# Side-chain requirements of an antibody Fv directed at the NrdR ATP-cone domain

The surface covered by the binder lay on the ATP-cone domain of the transcriptional repressor NrdR from *Burkholderia mallei*. It was largely helical, with smaller contributions from strands and a loop.

Target sequence: PAVVKKDGSRTEFDRRKIVASMQLALRKRPVAADAIDAAVARIEYQLLASGEREVRSEKLGELVMNELRQLDTIAYVRFASVYRRFEDVSE

Starting Fv: VH: EVQLVQSGAEVKKPGSSVKVSCKASGYTFTGAFMHWVRQAPGQGLEWIGEIEPLLGDTKYNQKFKDRATLTVDKSTSTAYMELSSLRSEDTAVYYCARDIFVLFEPTGMVWGQGTLVTVSS VL: DIQMTQSPSSVSASVGDRVTITCKASQSIRFYLAWYQQKPGKSPKLLIYKDSDLQSGVPSRFSDSGSGTDFTLTISSLQPEDFATYFCQQNFDSSLTFGGGTKVEIK

Modelled complex:
Amino acid sequence: PAVVKKDGSRTEFDRRKIVASMQLALRKRPVAADAIDAAVARIEYQLLASGEREVRSEKLGELVMNELRQLDTIAYVRFASVYRRFEDVSE
Amino acid sequence: EVQLVQSGAEVKKPGSSVKVSCKASGYTFTGAFMHWVRQAPGQGLEWIGEIEPLLGDTKYNQKFKDRATLTVDKSTSTAYMELSSLRSEDTAVYYCARDIFVLFEPTGMVWGQGTLVTVSS
Amino acid sequence: DIQMTQSPSSVSASVGDRVTITCKASQSIRFYLAWYQQKPGKSPKLLIYKDSDLQSGVPSRFSDSGSGTDFTLTISSLQPEDFATYFCQQNFDSSLTFGGGTKVEIK
Repeated sequence: PAVVKKDGSRTEFDRRKIVASMQLALRKRPVAADAIDAAVARIEYQLLASGEREVRSEKLGELVMNELRQLDTIAYVRFASVYRRFEDVSE
Repeated sequence: EVQLVQSGAEVKKPGSSVKVSCKASGYTFTGAFMHWVRQAPGQGLEWIGEIEPLLGDTKYNQKFKDRATLTVDKSTSTAYMELSSLRSEDTAVYYCARDIFVLFEPTGMVWGQGTLVTVSS
Repeated sequence: DIQMTQSPSSVSASVGDRVTITCKASQSIRFYLAWYQQKPGKSPKLLIYKDSDLQSGVPSRFSDSGSGTDFTLTISSLQPEDFATYFCQQNFDSSLTFGGGTKVEIK
């Protein structure tokens, strides 16, 4: 699906960008690369199951935060700090 | 816009220490790792280490772990790199750099302007 | 540590030429590779993180390809302002390592 950014611009979904964002948050945490790949696969499945042609980047952020919360609390905090600067995130 | 502004050039004698500062602006300071990299004259880039500003966790290149100390001051959004027991081969431009992190668009690093450290007798 | 081997070390080319620079990693880094341009006396400037959108202000003549261990930066039509040193950098683990650099000289 297409990813609709906050400014209204559109880009194609790219799992590698999600993996890279999660890896940055998980640096120095005891979480293997395979666990990251599995989390991204779950996110992809949820998006496909919804049947929607596009997804807002805020929704992707929520899905990533849900996965990070289960993988590692510190990574969740790191990601959330960047996510909260993304003005549509309520905290 | 992300900006990393480093302290000015330093001239040091062998055996002394240097502390380089890197003031960050334009992003949430605790939301990204800060890296330090050096470049000796005419040479490539050499990673010194990284610091995670939220928790203060560090990791060092094995080559520097006994001489380098990375710290942050969260209240001023400033990172510091201290290198002790300086030798002439430590003469280099020292850079701070952080990952560019636009949500879902991590694209490498943004670099400071560099700080020349010259070690001479 | 992951070693990055970059080639060639230098290239001399004319305006309009296609220039290709390669990096090889000592083990798979999947897609965690960035390319930088550095002009004399300046800090490195990010051009491309593998398969990402080009950075703001980076001309479309720059592109990359590859994954795993073998990566390529291509300048499709060399311009006078492309005279610089280029290097790759892996970001697969927290021990960042860089290629040795490729100096592009314009005839």

All structures and effects on binding were computed, and none was tested by experiment. Binder residues carry the prefix H: or L: for the heavy or light chain, whereas target residues have none. Numbering is sequential along each chain.

## 1. H:F104V and L:N91S

The pairing of H:F104V with L:N91S could be regarded as a predicted upgrade to binding, and the variant became the current lead. In CDR-H3, H:Val104 rested against Val82, while H:Val104's companion change, L:Ser91 in CDR-L3, only grazed Gln23. The smaller valine may have fitted the helical surface more easily, but the starting Fv could not be placed reliably for comparison, and neither change was tested alone.

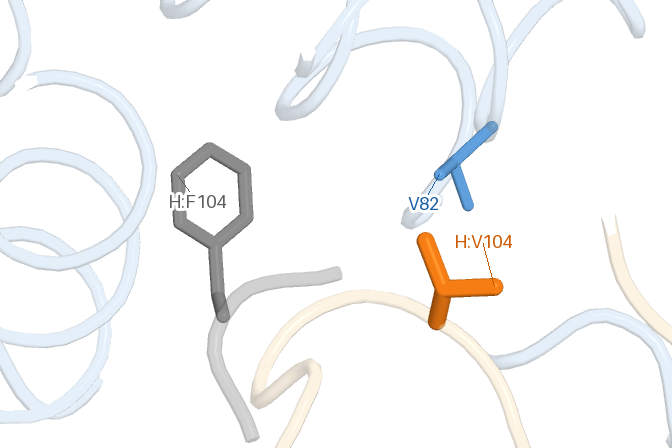
H:F104V near Val82, with the old binder laid onto the new pose, the old side chain in gray, the new in orange and the target residue in blue. Dashes in these pictures mark polar contacts in a single prediction; the discussion ignores those that don't recur across predictions.

## 2. H:V102D

Predicted affinity for the H:V102D variant stayed about the same, and the current lead was retained. In CDR-H3, valine had packed against Lys17, whereas aspartate hydrogen-bonded through its backbone to Ser21. CDR-H1 gained contacts with Ser81, Val82 and Glu87, but L:Asp53 lost its salt bridge to Lys17 and L:Lys50 left Ala20. These shifts plausibly cancelled.

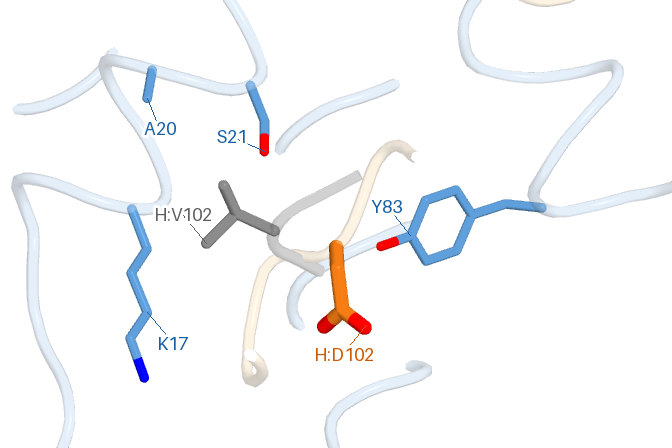
H:V102D with target residues Lys17, Ala20, Ser21 and Tyr83.

## 3. H:D99Q

The computed reading of H:D99Q was probably no real difference in affinity, and it was not adopted. H:Asp99 in CDR-H3 had contacted Leu24 and formed a salt bridge with Arg27. The glutamine variant gave no dependable pose, so the tolerance for losing this charge went unexplained.

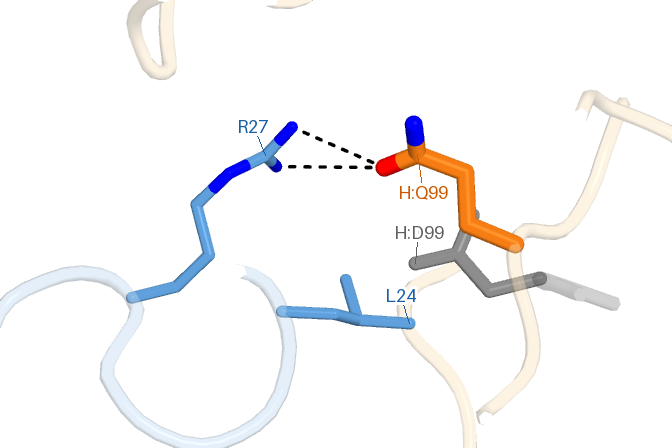
H:D99Q with target residues Leu24 and Arg27.

## 4. H:F33E

H:F33E amounted to a predicted downgrade to binding and was discarded. The ring of H:Phe33 in CDR-H1 had lain against Arg27 and Arg78, but the variant's placement was uncertain. Although glutamate complements arginine in charge, a flat aromatic face may have served these side chains better.

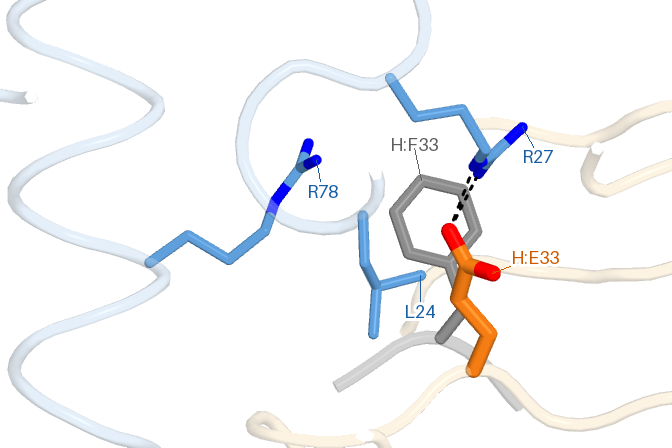
H:F33E with target residues Leu24, Arg27 and Arg78.

## 5. H:L54Y and H:L103H

Predicted affinity for the variant combining H:L54Y and H:L103H went down, and both leucines were kept. H:Leu54 in CDR-H2 had touched Val77, and H:Leu103 in CDR-H3 had sat among Leu60, Val64 and Phe79. No reliable pose emerged afterwards. Polar histidine would be expected to suit that hydrophobic cluster poorly, although the bulkier tyrosine could also have been responsible.

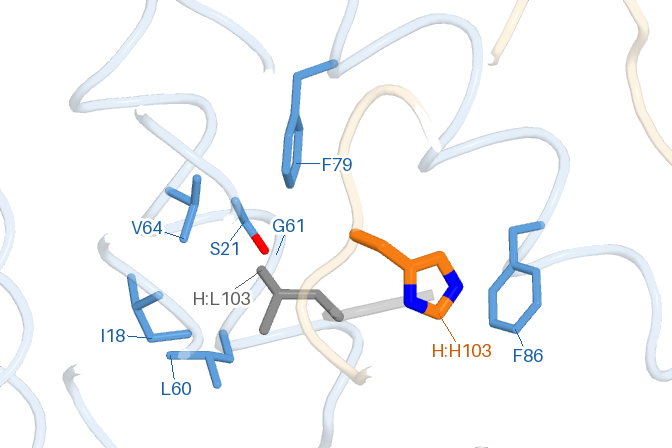
H:L103H with target residues including Ile18, Leu60, Val64 and Phe79.

## 6. H:E52R

For H:E52R, the models pointed to a loss in affinity, and the current lead stood. H:Glu52 in CDR-H2 had packed against Arg78 and formed a salt bridge with it. Reversing the charge presumably replaced attraction with repulsion, though the new pose was too uncertain to confirm this.

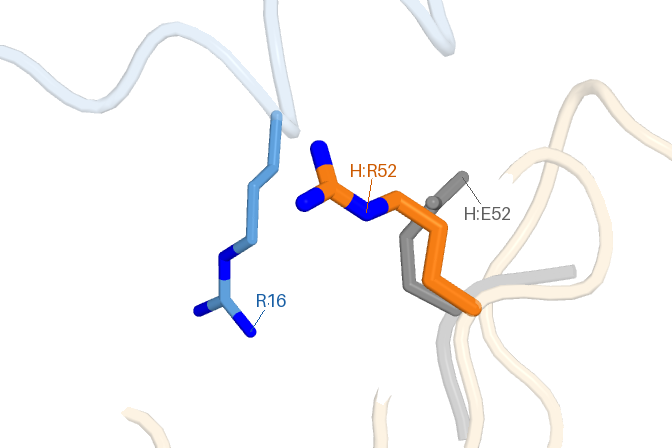
H:E52R with target residue Arg16, the old binder laid onto the new pose.

## 7. H:V102P

H:V102P represented a predicted upgrade to binding and entered the current lead. Where valine had reached only Lys17, proline also packed against Ala20 and Ser21, and L:Asp53 gained a hydrogen bond to Thr11. The ring probably fitted this helix more closely than valine or aspartate, and may also have stiffened CDR-H3.

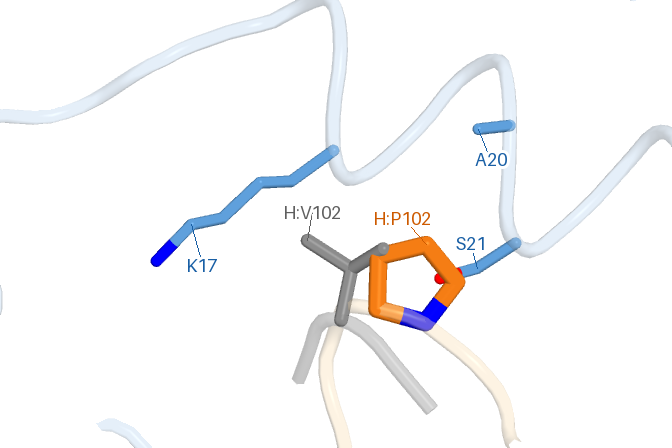
H:V102P with target residues Lys17, Ala20 and Ser21.

## 8. H:E105F

Predicted affinity for the H:E105F variant fell, and the change was dropped. Both side chains at this CDR-H3 position merely brushed Phe86. H:Tyr27 and H:His35 gained contacts, but H:Leu103 parted from Ile18, and L:Asp53 lost its hydrogen bond to Thr11 and salt bridge to Lys17. The ring apparently disturbed the interface without finding useful packing of its own.

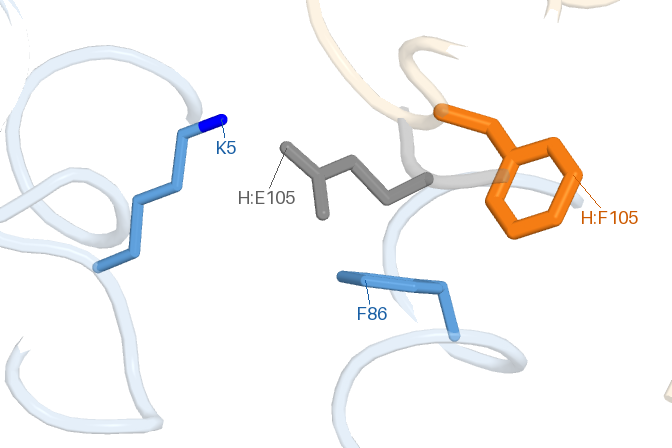
H:E105F with target residues Lys5 and Phe86.

## 9. L:D51A

The computed assessment of L:D51A was a gain in affinity, and it was carried forward. L:Asp51 in CDR-L2 had contacted Lys17 but lay close to the similarly charged Asp14. Alanine only skimmed Arg16, and the hydrogen bond from L:Asp53 to Thr11 disappeared. Relief of repulsion was therefore a likelier explanation than added contact.

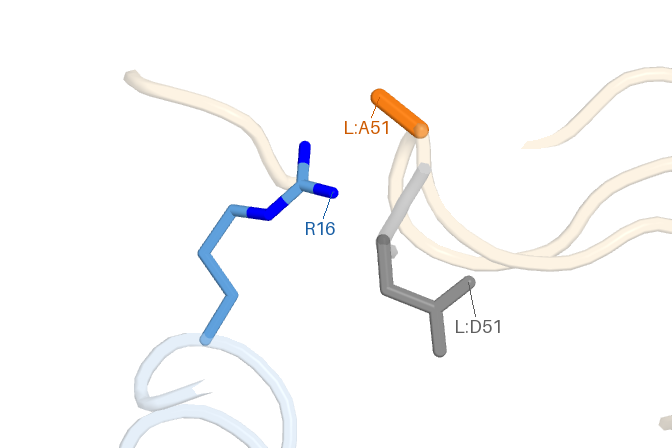
L:D51A with target residue Arg16, the old binder laid onto the new pose.

## 10. H:E52Y and H:L54M

Together, H:E52Y and H:L54M constituted a large predicted downgrade to binding and were rejected. H:Tyr52 still packed against Arg78, but exchanged the salt bridge for hydrogen bonds to that residue's backbone and to Ser81. H:Met54 met Phe86, whereas leucine had covered Ile74 and Val77. H:Thr28 also lost Ser81, and H:Phe33 lost Arg27. New salt bridges from H:Asp57 to Lys28 and Arg78 seemingly could not compensate, and neither change could be blamed alone.

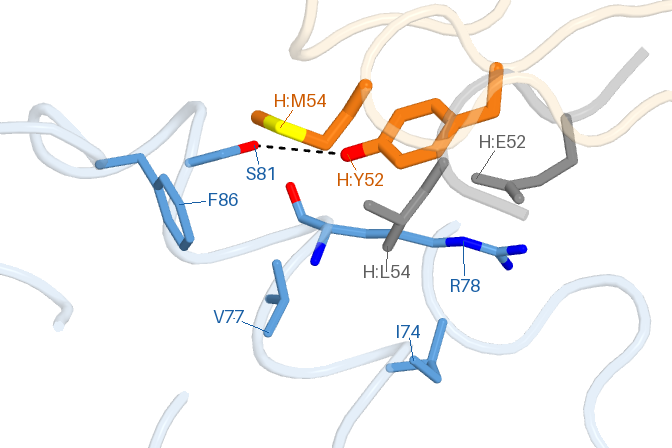
H:E52Y and H:L54M with target residues Ile74, Val77, Arg78, Ser81 and Phe86.

## 11. H:A32Y

Predicted affinity for the H:A32Y variant probably went down, so alanine remained. This CDR-H1 residue had made no persistent target contact, while tyrosine reached Val82. Despite some gains elsewhere, H:Leu55, H:Phe101 and H:Leu103 separated from Ile74, Arg78 and Ile18, respectively, and L:Arg30 approached the like charge of Arg15. The added bulk may have displaced the Fv.

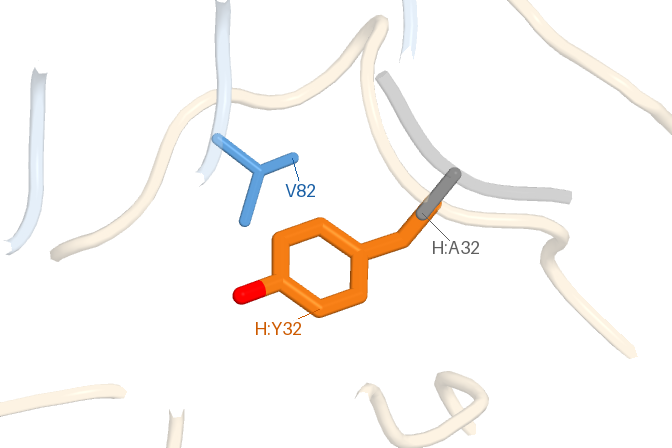
H:A32Y with target residue Val82.

## 12. H:D57E

The models suggested a slight gain in affinity for H:D57E, which joined the current lead. Aspartate at this CDR-H2 position had no steady partner, whereas glutamate made marginal contact with Lys28. Its extra methylene may have brought the negative charge nearer the target's basic loop.

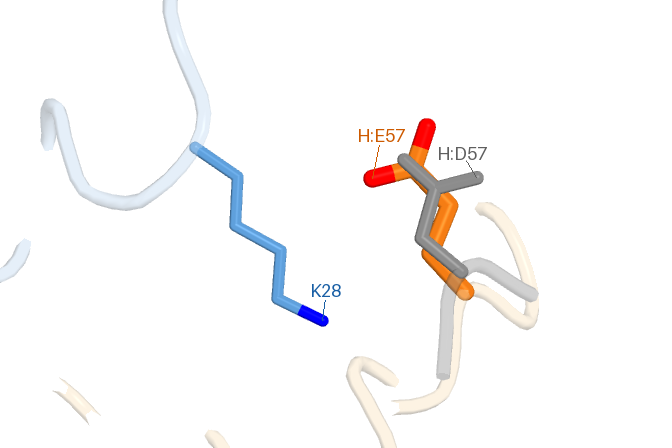
H:D57E with target residue Lys28.

## 13. L:S94Q

L:S94Q was best viewed as neutral for predicted binding and was not retained. Serine and glutamine at this CDR-L3 position both lay against Arg27. The backbone of L:Asp93 gained a hydrogen bond to that arginine, perhaps offset by the separation of H:Leu55 from Ile74.

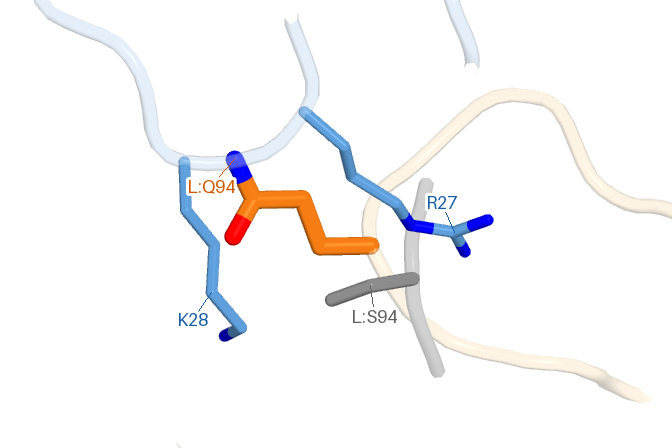
L:S94Q with target residues Arg27 and Lys28.

## 14. H:T28Y

Predicted affinity for the H:T28Y variant was essentially unchanged, leaving the current lead in place. In CDR-H1, threonine had packed against Ser81 and hydrogen-bonded to its backbone. Tyrosine gave up that bond but extended the packing to Arg85, while L:Arg30 drew near Arg15. The exchange appeared roughly even.

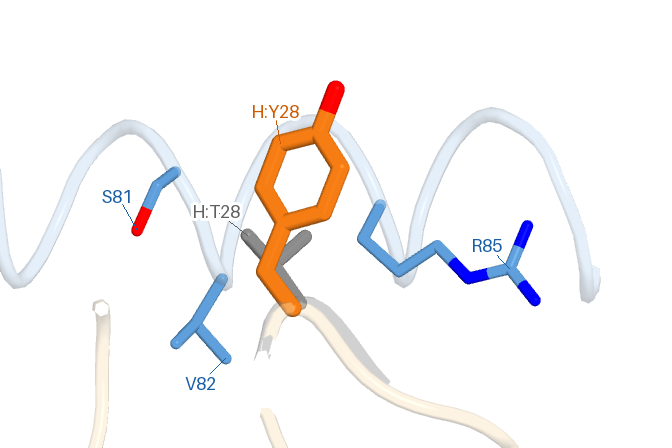
H:T28Y with target residues Ser81, Val82 and Arg85.

## 15. H:A32Y in the H:Glu57 background

The computed verdict on H:A32Y, now alongside H:Glu57, was a loss in affinity, and it was set aside. Tyrosine again reached Val82 where alanine had lacked a stable contact. H:Glu57 gained a salt bridge to Arg29 and H:Leu103 met Tyr83, but H:Phe33 left Arg78, and hydrogen bonds from H:Thr28 to Ser81 and L:Phe92 to Gln23 were lost. Both backgrounds thus suggested that a large ring here disrupted contacts elsewhere.

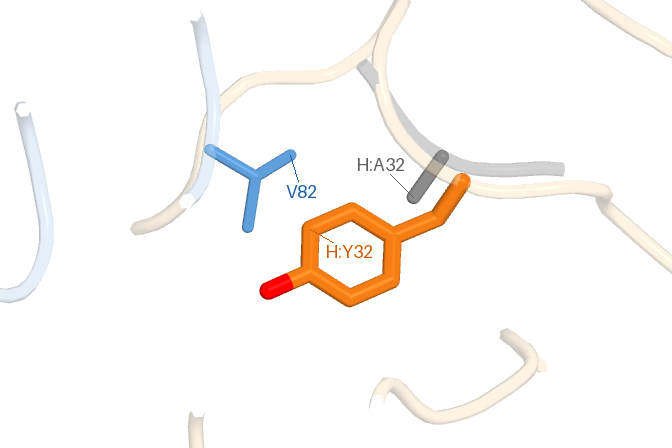
H:A32Y beside target residue Val82.

## 16. H:I100R

H:I100R could be considered neutral for predicted binding and was not taken up. Isoleucine and arginine alike made only glancing contact with Leu24, which may explain the tolerance at this CDR-H3 position. Among other shifts, H:Thr28 and L:Lys50 gained packing against Val82 and Ala20, respectively, while H:Glu50 lost its salt bridge to Arg27.

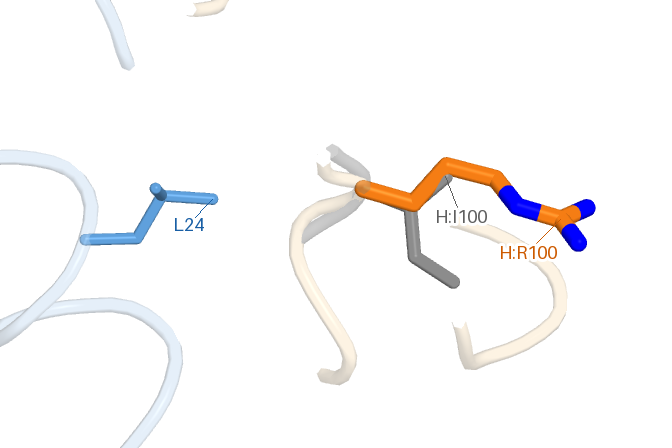
H:I100R with target residue Leu24.

## The final design and the preferences of the target

Variant 12 was the best overall, carrying H:D57E, H:V102P, H:F104V, L:D51A and L:N91S. Its predicted binding was far better than that of the starting Fv, and its interface was modelled with moderate confidence.

Final Fv: VH: EVQLVQSGAEVKKPGSSVKVSCKASGYTFTGAFMHWVRQAPGQGLEWIGEIEPLLGETKYNQKFKDRATLTVDKSTSTAYMELSSLRSEDTAVYYCARDIFPLVEPTGMVWGQGTLVTVSS VL: DIQMTQSPSSVSASVGDRVTITCKASQSIRFYLAWYQQKPGKSPKLLIYKASDLQSGVPSRFSDSGSGTDFTLTISSLQPEDFATYFCQQSFDSSLTFGGGTKVEIK

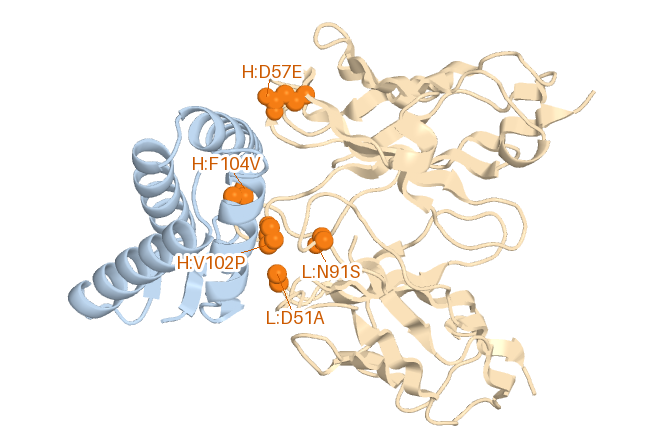
The final complex, with the target in pale blue, the binder in pale orange and side chains differing from the start as orange spheres.

The predictions favored a hydrophobic CDR-H3 against the target's helices. H:Phe101, which was never varied, spanned residues including Leu24, Phe79 and Val82. Proline suited H:102 beside Ala20 and Ser21, H:Leu103 occupied the cluster of Ile18, Leu60, Val64 and Phe79, and the compact H:Val104 met Phe79, Tyr83 and Phe86.

Around this core, the favored design matched basic target residues with acids: H:Glu52 with Arg78, H:Glu50 with Arg27 and Lys28, and L:Asp53 with Lys5 and Lys17. Glutamate was slightly preferred at H:57, although the charge of H:Asp99 appeared dispensable. Aromatic H:Phe33 lay against the arginines, aliphatic H:Leu54 and H:Leu55 covered Val77 and Ile74, and small alanine was preferred at H:32 and L:51.

The predictions argued against adding acids indiscriminately, particularly at H:33 or at L:51 near Asp14. They also disfavored a positive charge at H:52, large aromatic rings at H:32 and H:105, and the paired changes that replaced H:Leu54 together with H:Glu52 or H:Leu103.